# A minibinder against a Xanthomonadales helix-turn-helix protein

A tyrosine stands out from one helix of the target, an HTH cro/C1-type domain-containing protein from Xanthomonadales. Around it lie small residues that leave room for packing and polar side chains that offer hydrogen bonds. Every structure and outcome described here is a prediction of how the two proteins fit, untested by experiment.

Target sequence: MAGPGQPSLFARRLRQARERAALSQYELGLRAGLDASVAGPRINQYENGVHEPRQQTAQQIADALGIPPAFFYTGDDDLARLLLAWPGLSKEKRRKVADLVDGKSKAVTPAAPAKKRVRRKP

Starting sequence of the 84-residue binder: MIEKLKEIRKALNNVNLDKLEELIEYLKEEAKKFPKEYQKIFDKKIKELEYHYKNSPPKETEPKYKAIHEIFNFVKKLLKKLEQ

The binder's first helix and the following loop meet target Arg15, Arg18, Glu19 and Asn44. Its fourth helix runs from target Pro41, past the prominent Tyr26, to Ala22. Each round alters the working design, the best found up to that point.

## The turn after the first helix

Round 1 changes asparagine 13 to glycine and asparagine 14 to histidine. Binder Asn13 hydrogen-bonds to target Arg18 through side chain and backbone and rests against Glu19, while binder Asn14 packs and hydrogen-bonds with target Arg15. The pair is predicted to strengthen binding greatly, and both changes enter the working design.

Gly13 keeps the backbone bond to Arg18. His14 packs against target Arg15, Gln25 and Glu47 and hydrogen-bonds to Gln25, Glu47 and Asn48. Binder Lys10 now reaches target Glu19, and binder Val15 and Asn16 gain hydrogen bonds to target Gln25 and Asn44, respectively. The fourth helix loses some packing and the salt bridge from its Lys76 to target Glu27. Glycine may let the loop settle closer while histidine, both donor and acceptor, fills a polar hollow, but their contributions cannot be separated.

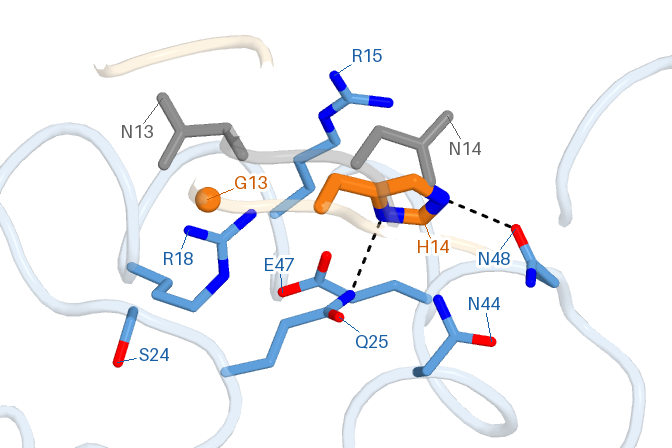
Asparagine 13 to glycine and asparagine 14 to histidine near target Arg18, Gln25, Glu47 and Asn48, with old side chains gray, new ones orange and target residues blue. Dashes in these pictures mark polar contacts in a single prediction; the discussion ignores those that don't recur across predictions.

## The face of the fourth helix

Round 2 changes lysine 66 to valine and phenylalanine 72 to lysine. Binder Lys66 lies against target Tyr26, and binder Phe72 covers target Ala22, Leu23 and Ser24. With these changes the complex is expected to be far less stable, and no reliable binding arrangement emerges. Valine may fall short of the tyrosine, and lysine puts a charge where a nonpolar ring sat.

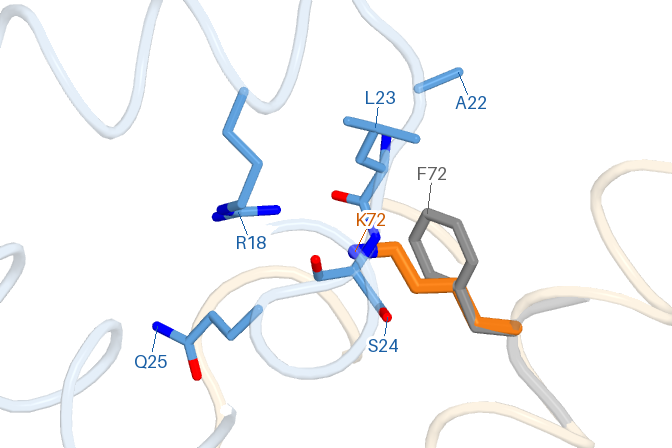
Phenylalanine 72 to lysine, overlaid on the earlier pose beside target Ala22, Leu23 and Ser24.

Round 3 changes arginine 9 to tyrosine and tyrosine 65 to histidine. Binder Arg9 only grazes target Ala22, whereas binder Tyr65 packs over target Gly40, Pro41 and Asn44. The resulting binder is predicted to grip much less firmly, and its placement is uncertain. Aromatic rings sit well against glycine and proline, so the smaller, more polar histidine is the likelier cause.

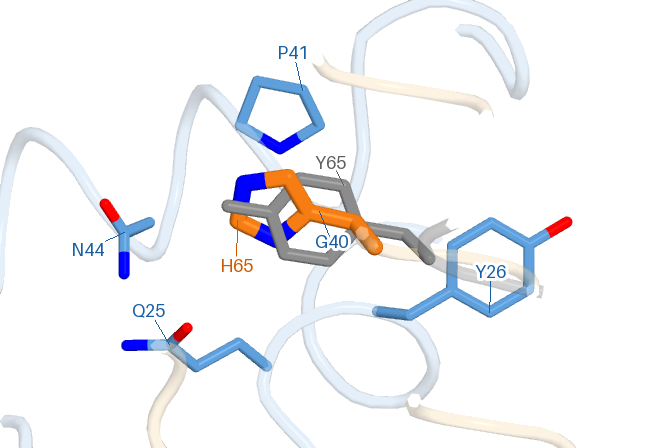
Tyrosine 65 to histidine beside target Gly40, Pro41 and Asn44.

Round 4 changes lysine 10 to arginine and phenylalanine 72 to leucine, at the binder's contacts with target Glu19 and the Ala22 patch, respectively. This leaves a much weaker predicted binder that cannot be docked convincingly. Both changes preserve chemical character, which suggests that shape matters at one position at least.

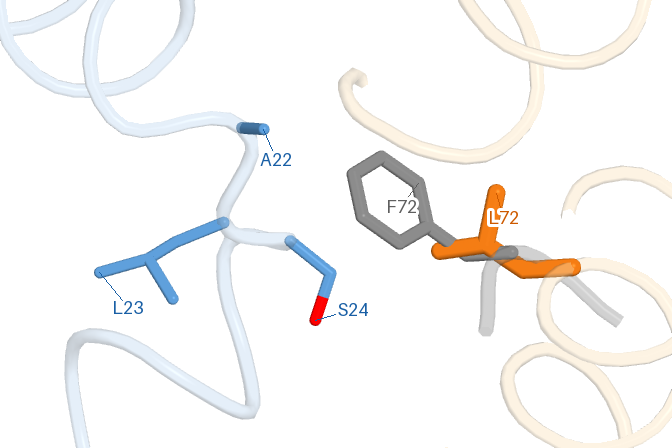
Phenylalanine 72 to leucine beside target Ala22, Leu23 and Ser24.

## The first helix and its loop

Round 5 changes lysine 10 to arginine and glycine 13 to threonine. The binder's lysine touches target Glu19, and its glycine bonds through the backbone to target Arg18. The modelled interface is far worse than the working design's, with no dependable geometry. Branched threonine could crowd the end of the helix, although Arg10, shared with round 4, is also suspect.

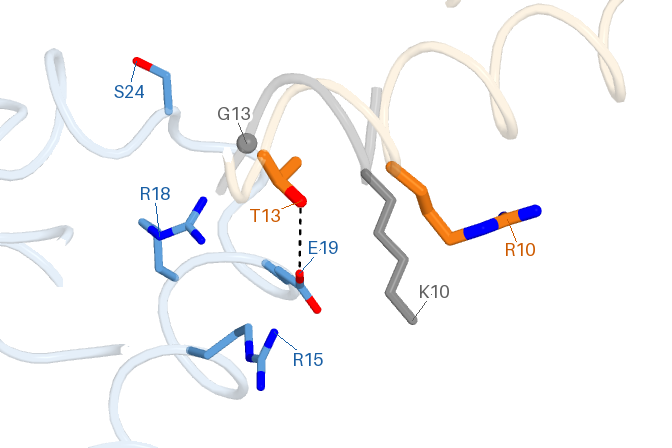
Glycine 13 to threonine and lysine 10 to arginine near target Arg18 and Glu19.

Round 6 changes arginine 9 to tyrosine and histidine 14 to arginine. Binder Arg9 is peripheral, while binder His14 bonds to target Gln25, Glu47 and Asn48. The complex is predicted to be much looser, and its arrangement is unresolved. Arginine may be too long for the hollow and would bring positive charge near target Arg15. Tyr9, also present in round 3, may contribute.

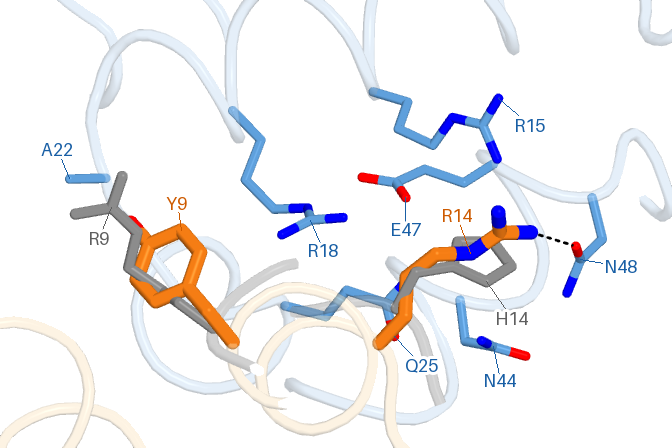
Histidine 14 to arginine and arginine 9 to tyrosine near target Arg15, Ala22, Gln25 and Glu47.

Round 7 changes histidine 14 to tryptophan and histidine 69 to serine. Binder His14 occupies the polar hollow, and binder His69 hydrogen-bonds to target Ser24 while packing on Tyr26 and Glu27. Binding is computed to weaken sharply, leaving no trustworthy pose. Tryptophan is bulkier and lacks histidine's acceptor nitrogen, while serine probably cannot span the same contacts as His69.

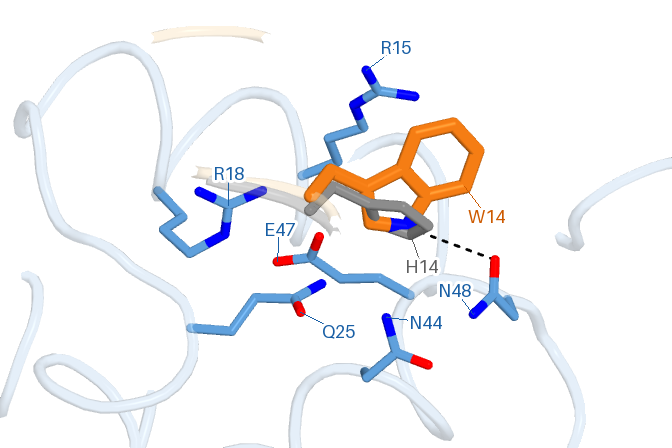
Histidine 14 to tryptophan among target Arg15, Gln25, Glu47 and Asn48.

## Along the fourth helix

Round 8 changes glutamate 62 to arginine and phenylalanine 72 to asparagine. Binder Glu62 rests on target Ala36 and Ser37, and binder Phe72 on the Ala22 patch. A far less stable complex is expected, and the binder finds no clear seat. Either the charge reversal or the loss of nonpolar cover could be responsible.

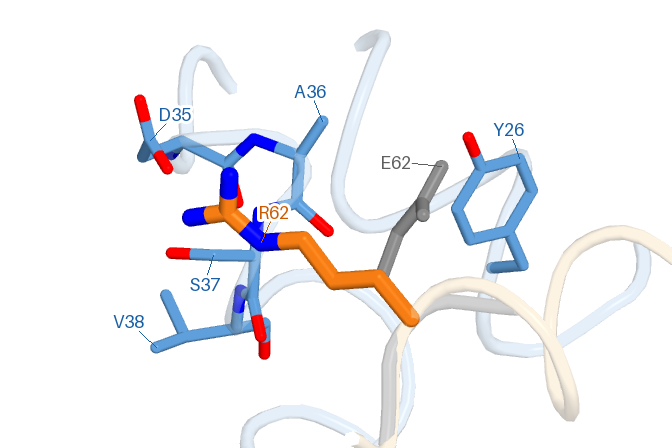
Glutamate 62 to arginine, overlaid on the earlier pose near target Tyr26, Ala36 and Ser37.

Round 9 changes lysine 10 to alanine and phenylalanine 72 to valine, shortening the binder side chains that meet target Glu19 and Ala22 through Ser24. The predicted grip is much less firm, and the orientation is in doubt. Both replacements plausibly leave gaps, and alanine also removes a positive charge near the target's glutamate.

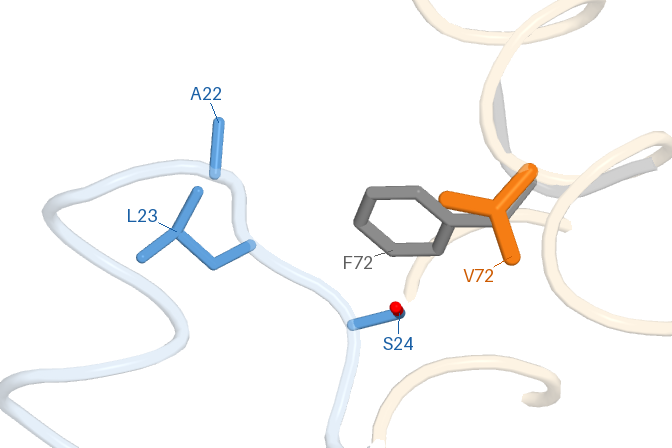
Phenylalanine 72 to valine, overlaid on the earlier pose beside target Ala22, Leu23 and Ser24.

Round 10 changes glutamate 62 to isoleucine and lysine 66 to arginine, where the binder touches target Ala36 and Ser37, and Tyr26, respectively. The result is a far weaker predicted binder with no credible placement. Arginine can usually lie against a tyrosine, so the branched, nonpolar isoleucine may be the poorer fit, though the contacts cannot settle this.

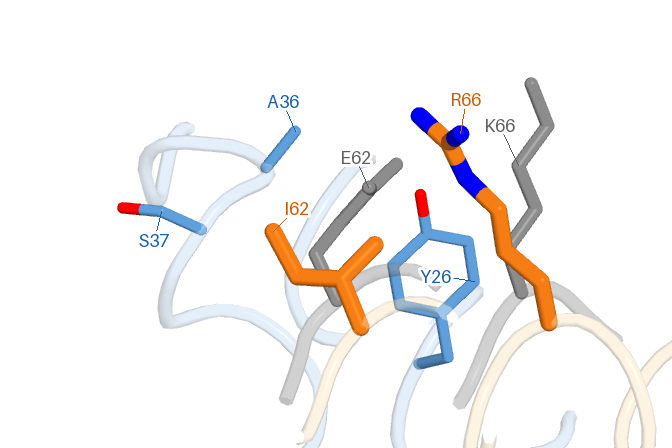
Glutamate 62 to isoleucine and lysine 66 to arginine near target Tyr26, Ala36 and Ser37.

Round 11 changes alanine 11 to methionine and lysine 76 to arginine. Binder Ala11 has no lasting contact with the target, while binder Lys76 packs on target Ala22 and hydrogen-bonds to its backbone. The interface is likely better than the working design's, and both changes are carried forward.

Arg76 keeps the Ala22 contacts and restores the salt bridge to target Glu27, despite lying near the like-charged Arg31. Its broad guanidinium group can probably serve the backbone and the acid at once. Binder Asn16 loses hydrogen bonds to target Asn44 and Asn48. Met11 makes no steady contact, so arginine is the likelier source of the gain, although an indirect effect of methionine remains possible.

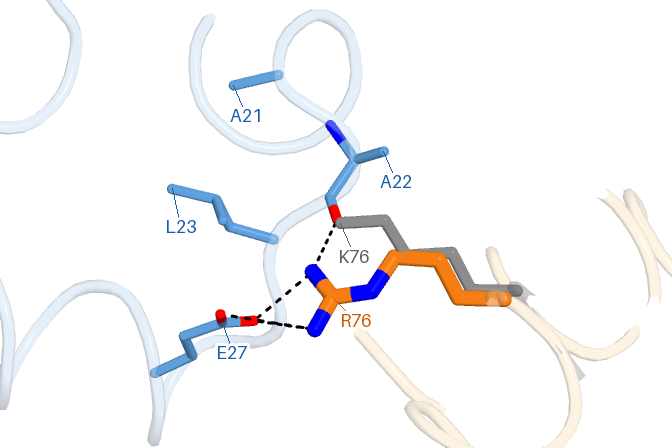
Lysine 76 to arginine beside target Ala22 and Glu27.

## Loop and helices together

Round 12 changes histidine 14 to methionine and glutamate 62 to aspartate. Binder His14 bonds to target Gln25, Glu47 and Asn48, and binder Glu62 now hydrogen-bonds to target Tyr26 besides touching Ala36 and Ser37. The modelled complex is much looser, without a well-defined pose. Methionine cannot reproduce histidine's hydrogen bonds, and aspartate may be too short to reach the tyrosine.

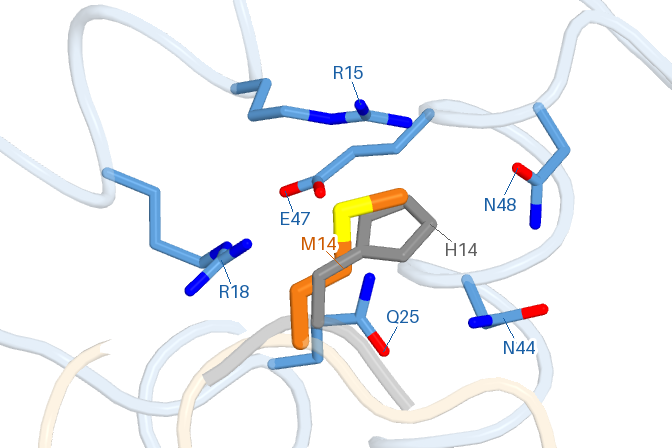
Histidine 14 to methionine among target Arg15, Gln25, Glu47 and Asn48.

Round 13 changes valine 15 to isoleucine and phenylalanine 72 to methionine. Binder Val15 bonds through its backbone to target Gln25 and Asn44, and binder Phe72 covers the Ala22 patch. Binding is predicted to weaken greatly, and no reliable contacts can be assigned. Isoleucine could in principle keep those backbone bonds, so suspicion falls more on flexible methionine replacing a flat ring.

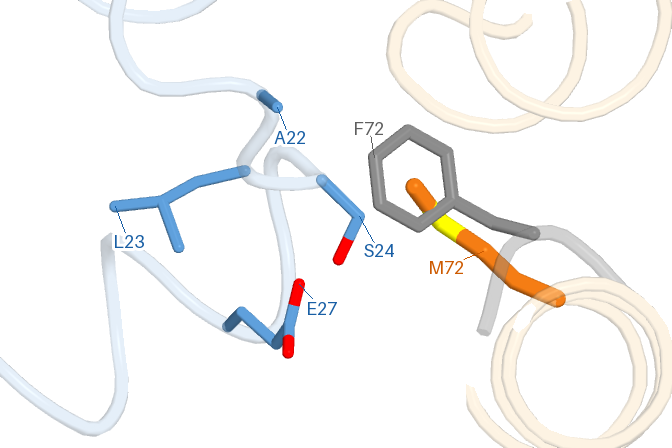
Phenylalanine 72 to methionine beside target Ala22, Leu23 and Ser24.

Round 14 changes threonine 61 to lysine and glutamate 62 to arginine. Binder Thr61 brushes target Pro41, and binder Glu62 bonds to target Tyr26. The complex is expected to be far less stable, with the binder's position left uncertain. As in round 8, arginine removes an acidic group, a hydrogen-bond acceptor that may suit the tyrosine's hydroxyl.

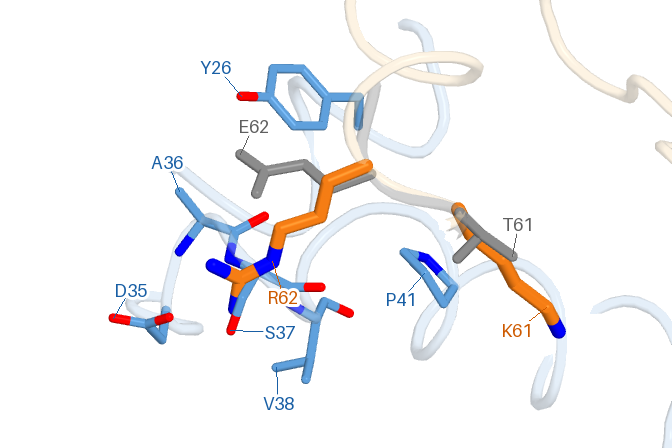
Glutamate 62 to arginine and threonine 61 to lysine, overlaid on the earlier pose near target Tyr26, Ser37 and Pro41.

Round 15 changes glycine 13 to asparagine and histidine 14 to asparagine, restoring the starting loop. Binder Gly13 now makes backbone bonds to target Arg18 and Gln25, next to His14 in its hollow. The predicted grip is far less firm, and no convincing pose remains. This mirrors round 1 and supports the value of the pair without dividing the credit.

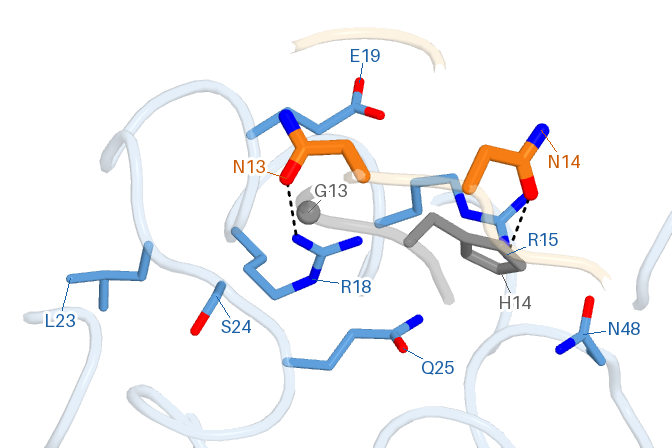
Glycine 13 to asparagine and histidine 14 to asparagine near target Arg15, Arg18, Gln25 and Asn48.

Round 16 changes threonine 61 to isoleucine and arginine 76 to isoleucine. Binder Thr61 scarcely meets target Pro41, while binder Arg76 links target Ala22 and Glu27. This gives a much weaker predicted binder. Ile61 packs on Pro41 and Ile76 still touches Ala22, but the hydrogen bond and salt bridge are gone. Those polar links appear to outweigh both the added packing and the relief of repulsion from target Arg31.

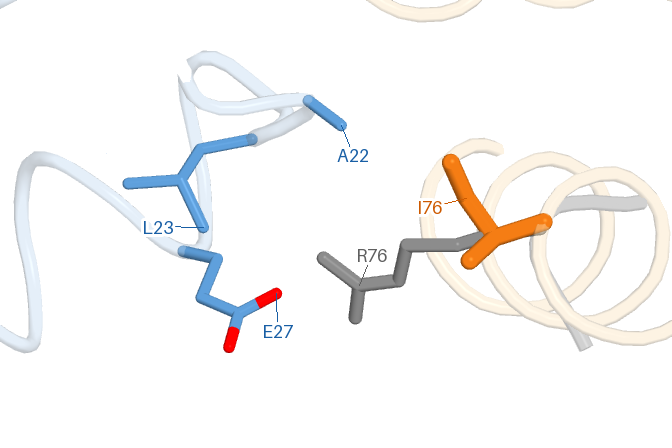
Arginine 76 to isoleucine beside target Ala22, Leu23 and Glu27.

Round 17 changes lysine 10 to isoleucine and phenylalanine 72 to tryptophan, at the binder's contacts with target Glu19 and the Ala22 patch. The computed interface is far worse, and its geometry is unreliable. Tryptophan may be too large despite being aromatic, and isoleucine offers the glutamate no complementary charge.

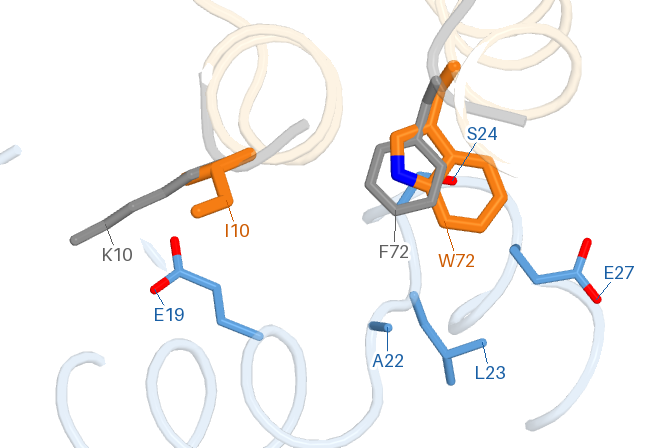
Phenylalanine 72 to tryptophan and lysine 10 to isoleucine near target Glu19, Ala22, Leu23 and Ser24.

## What the target asks of a binder

The best design comes from round 11 and carries Met11, Gly13, His14 and Arg76. Its interface is modelled with confidence and is predicted to be far better than the starting one.

Final sequence: MIEKLKEIRKMLGHVNLDKLEELIEYLKEEAKKFPKEYQKIFDKKIKELEYHYKNSPPKETEPKYKAIHEIFNFVRKLLKKLEQ

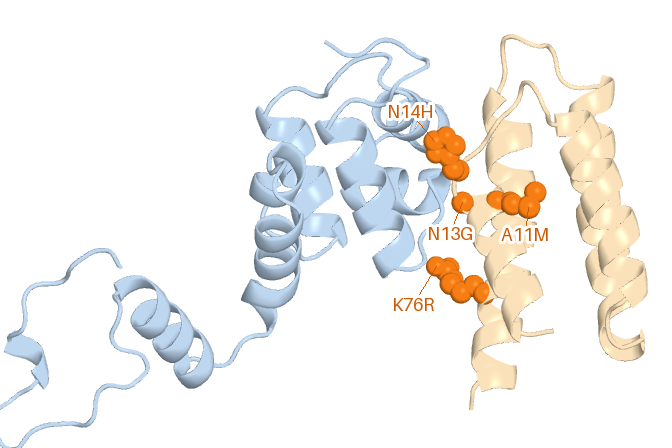
The final complex, with the target pale blue, the binder pale orange and side chains that differ from the start as orange spheres.

In the binder's loop region, the predictions favor glycine at 13 and histidine at 14. Together with Val15, these present backbone to target Arg18, Gln25 and Asn44 and a compact polar ring to Gln25, Glu47 and Asn48. Binder Lys10 supports them against target Glu19.

On the fourth helix, they favor flat rings over the target's small residues: binder Tyr65 over Gly40 and Pro41, and binder Phe72 over Ala22 through Ser24. Target Tyr26 is best met by an acid with glutamate's reach at binder position 62, a lysine at 66 and a histidine at 69, which also bonds to target Ser24. Position 76 suits a long, positive hydrogen-bond donor, preferably arginine, to join target Ala22 and Glu27.

The predictions argue against replacing the glycine–histidine pair, altering the ring at 72, shortening or removing the acid at 62, and trading the polar links at 76 for nonpolar packing. Because every change was made alongside another, these preferences are inferences, best supported where several rounds agree.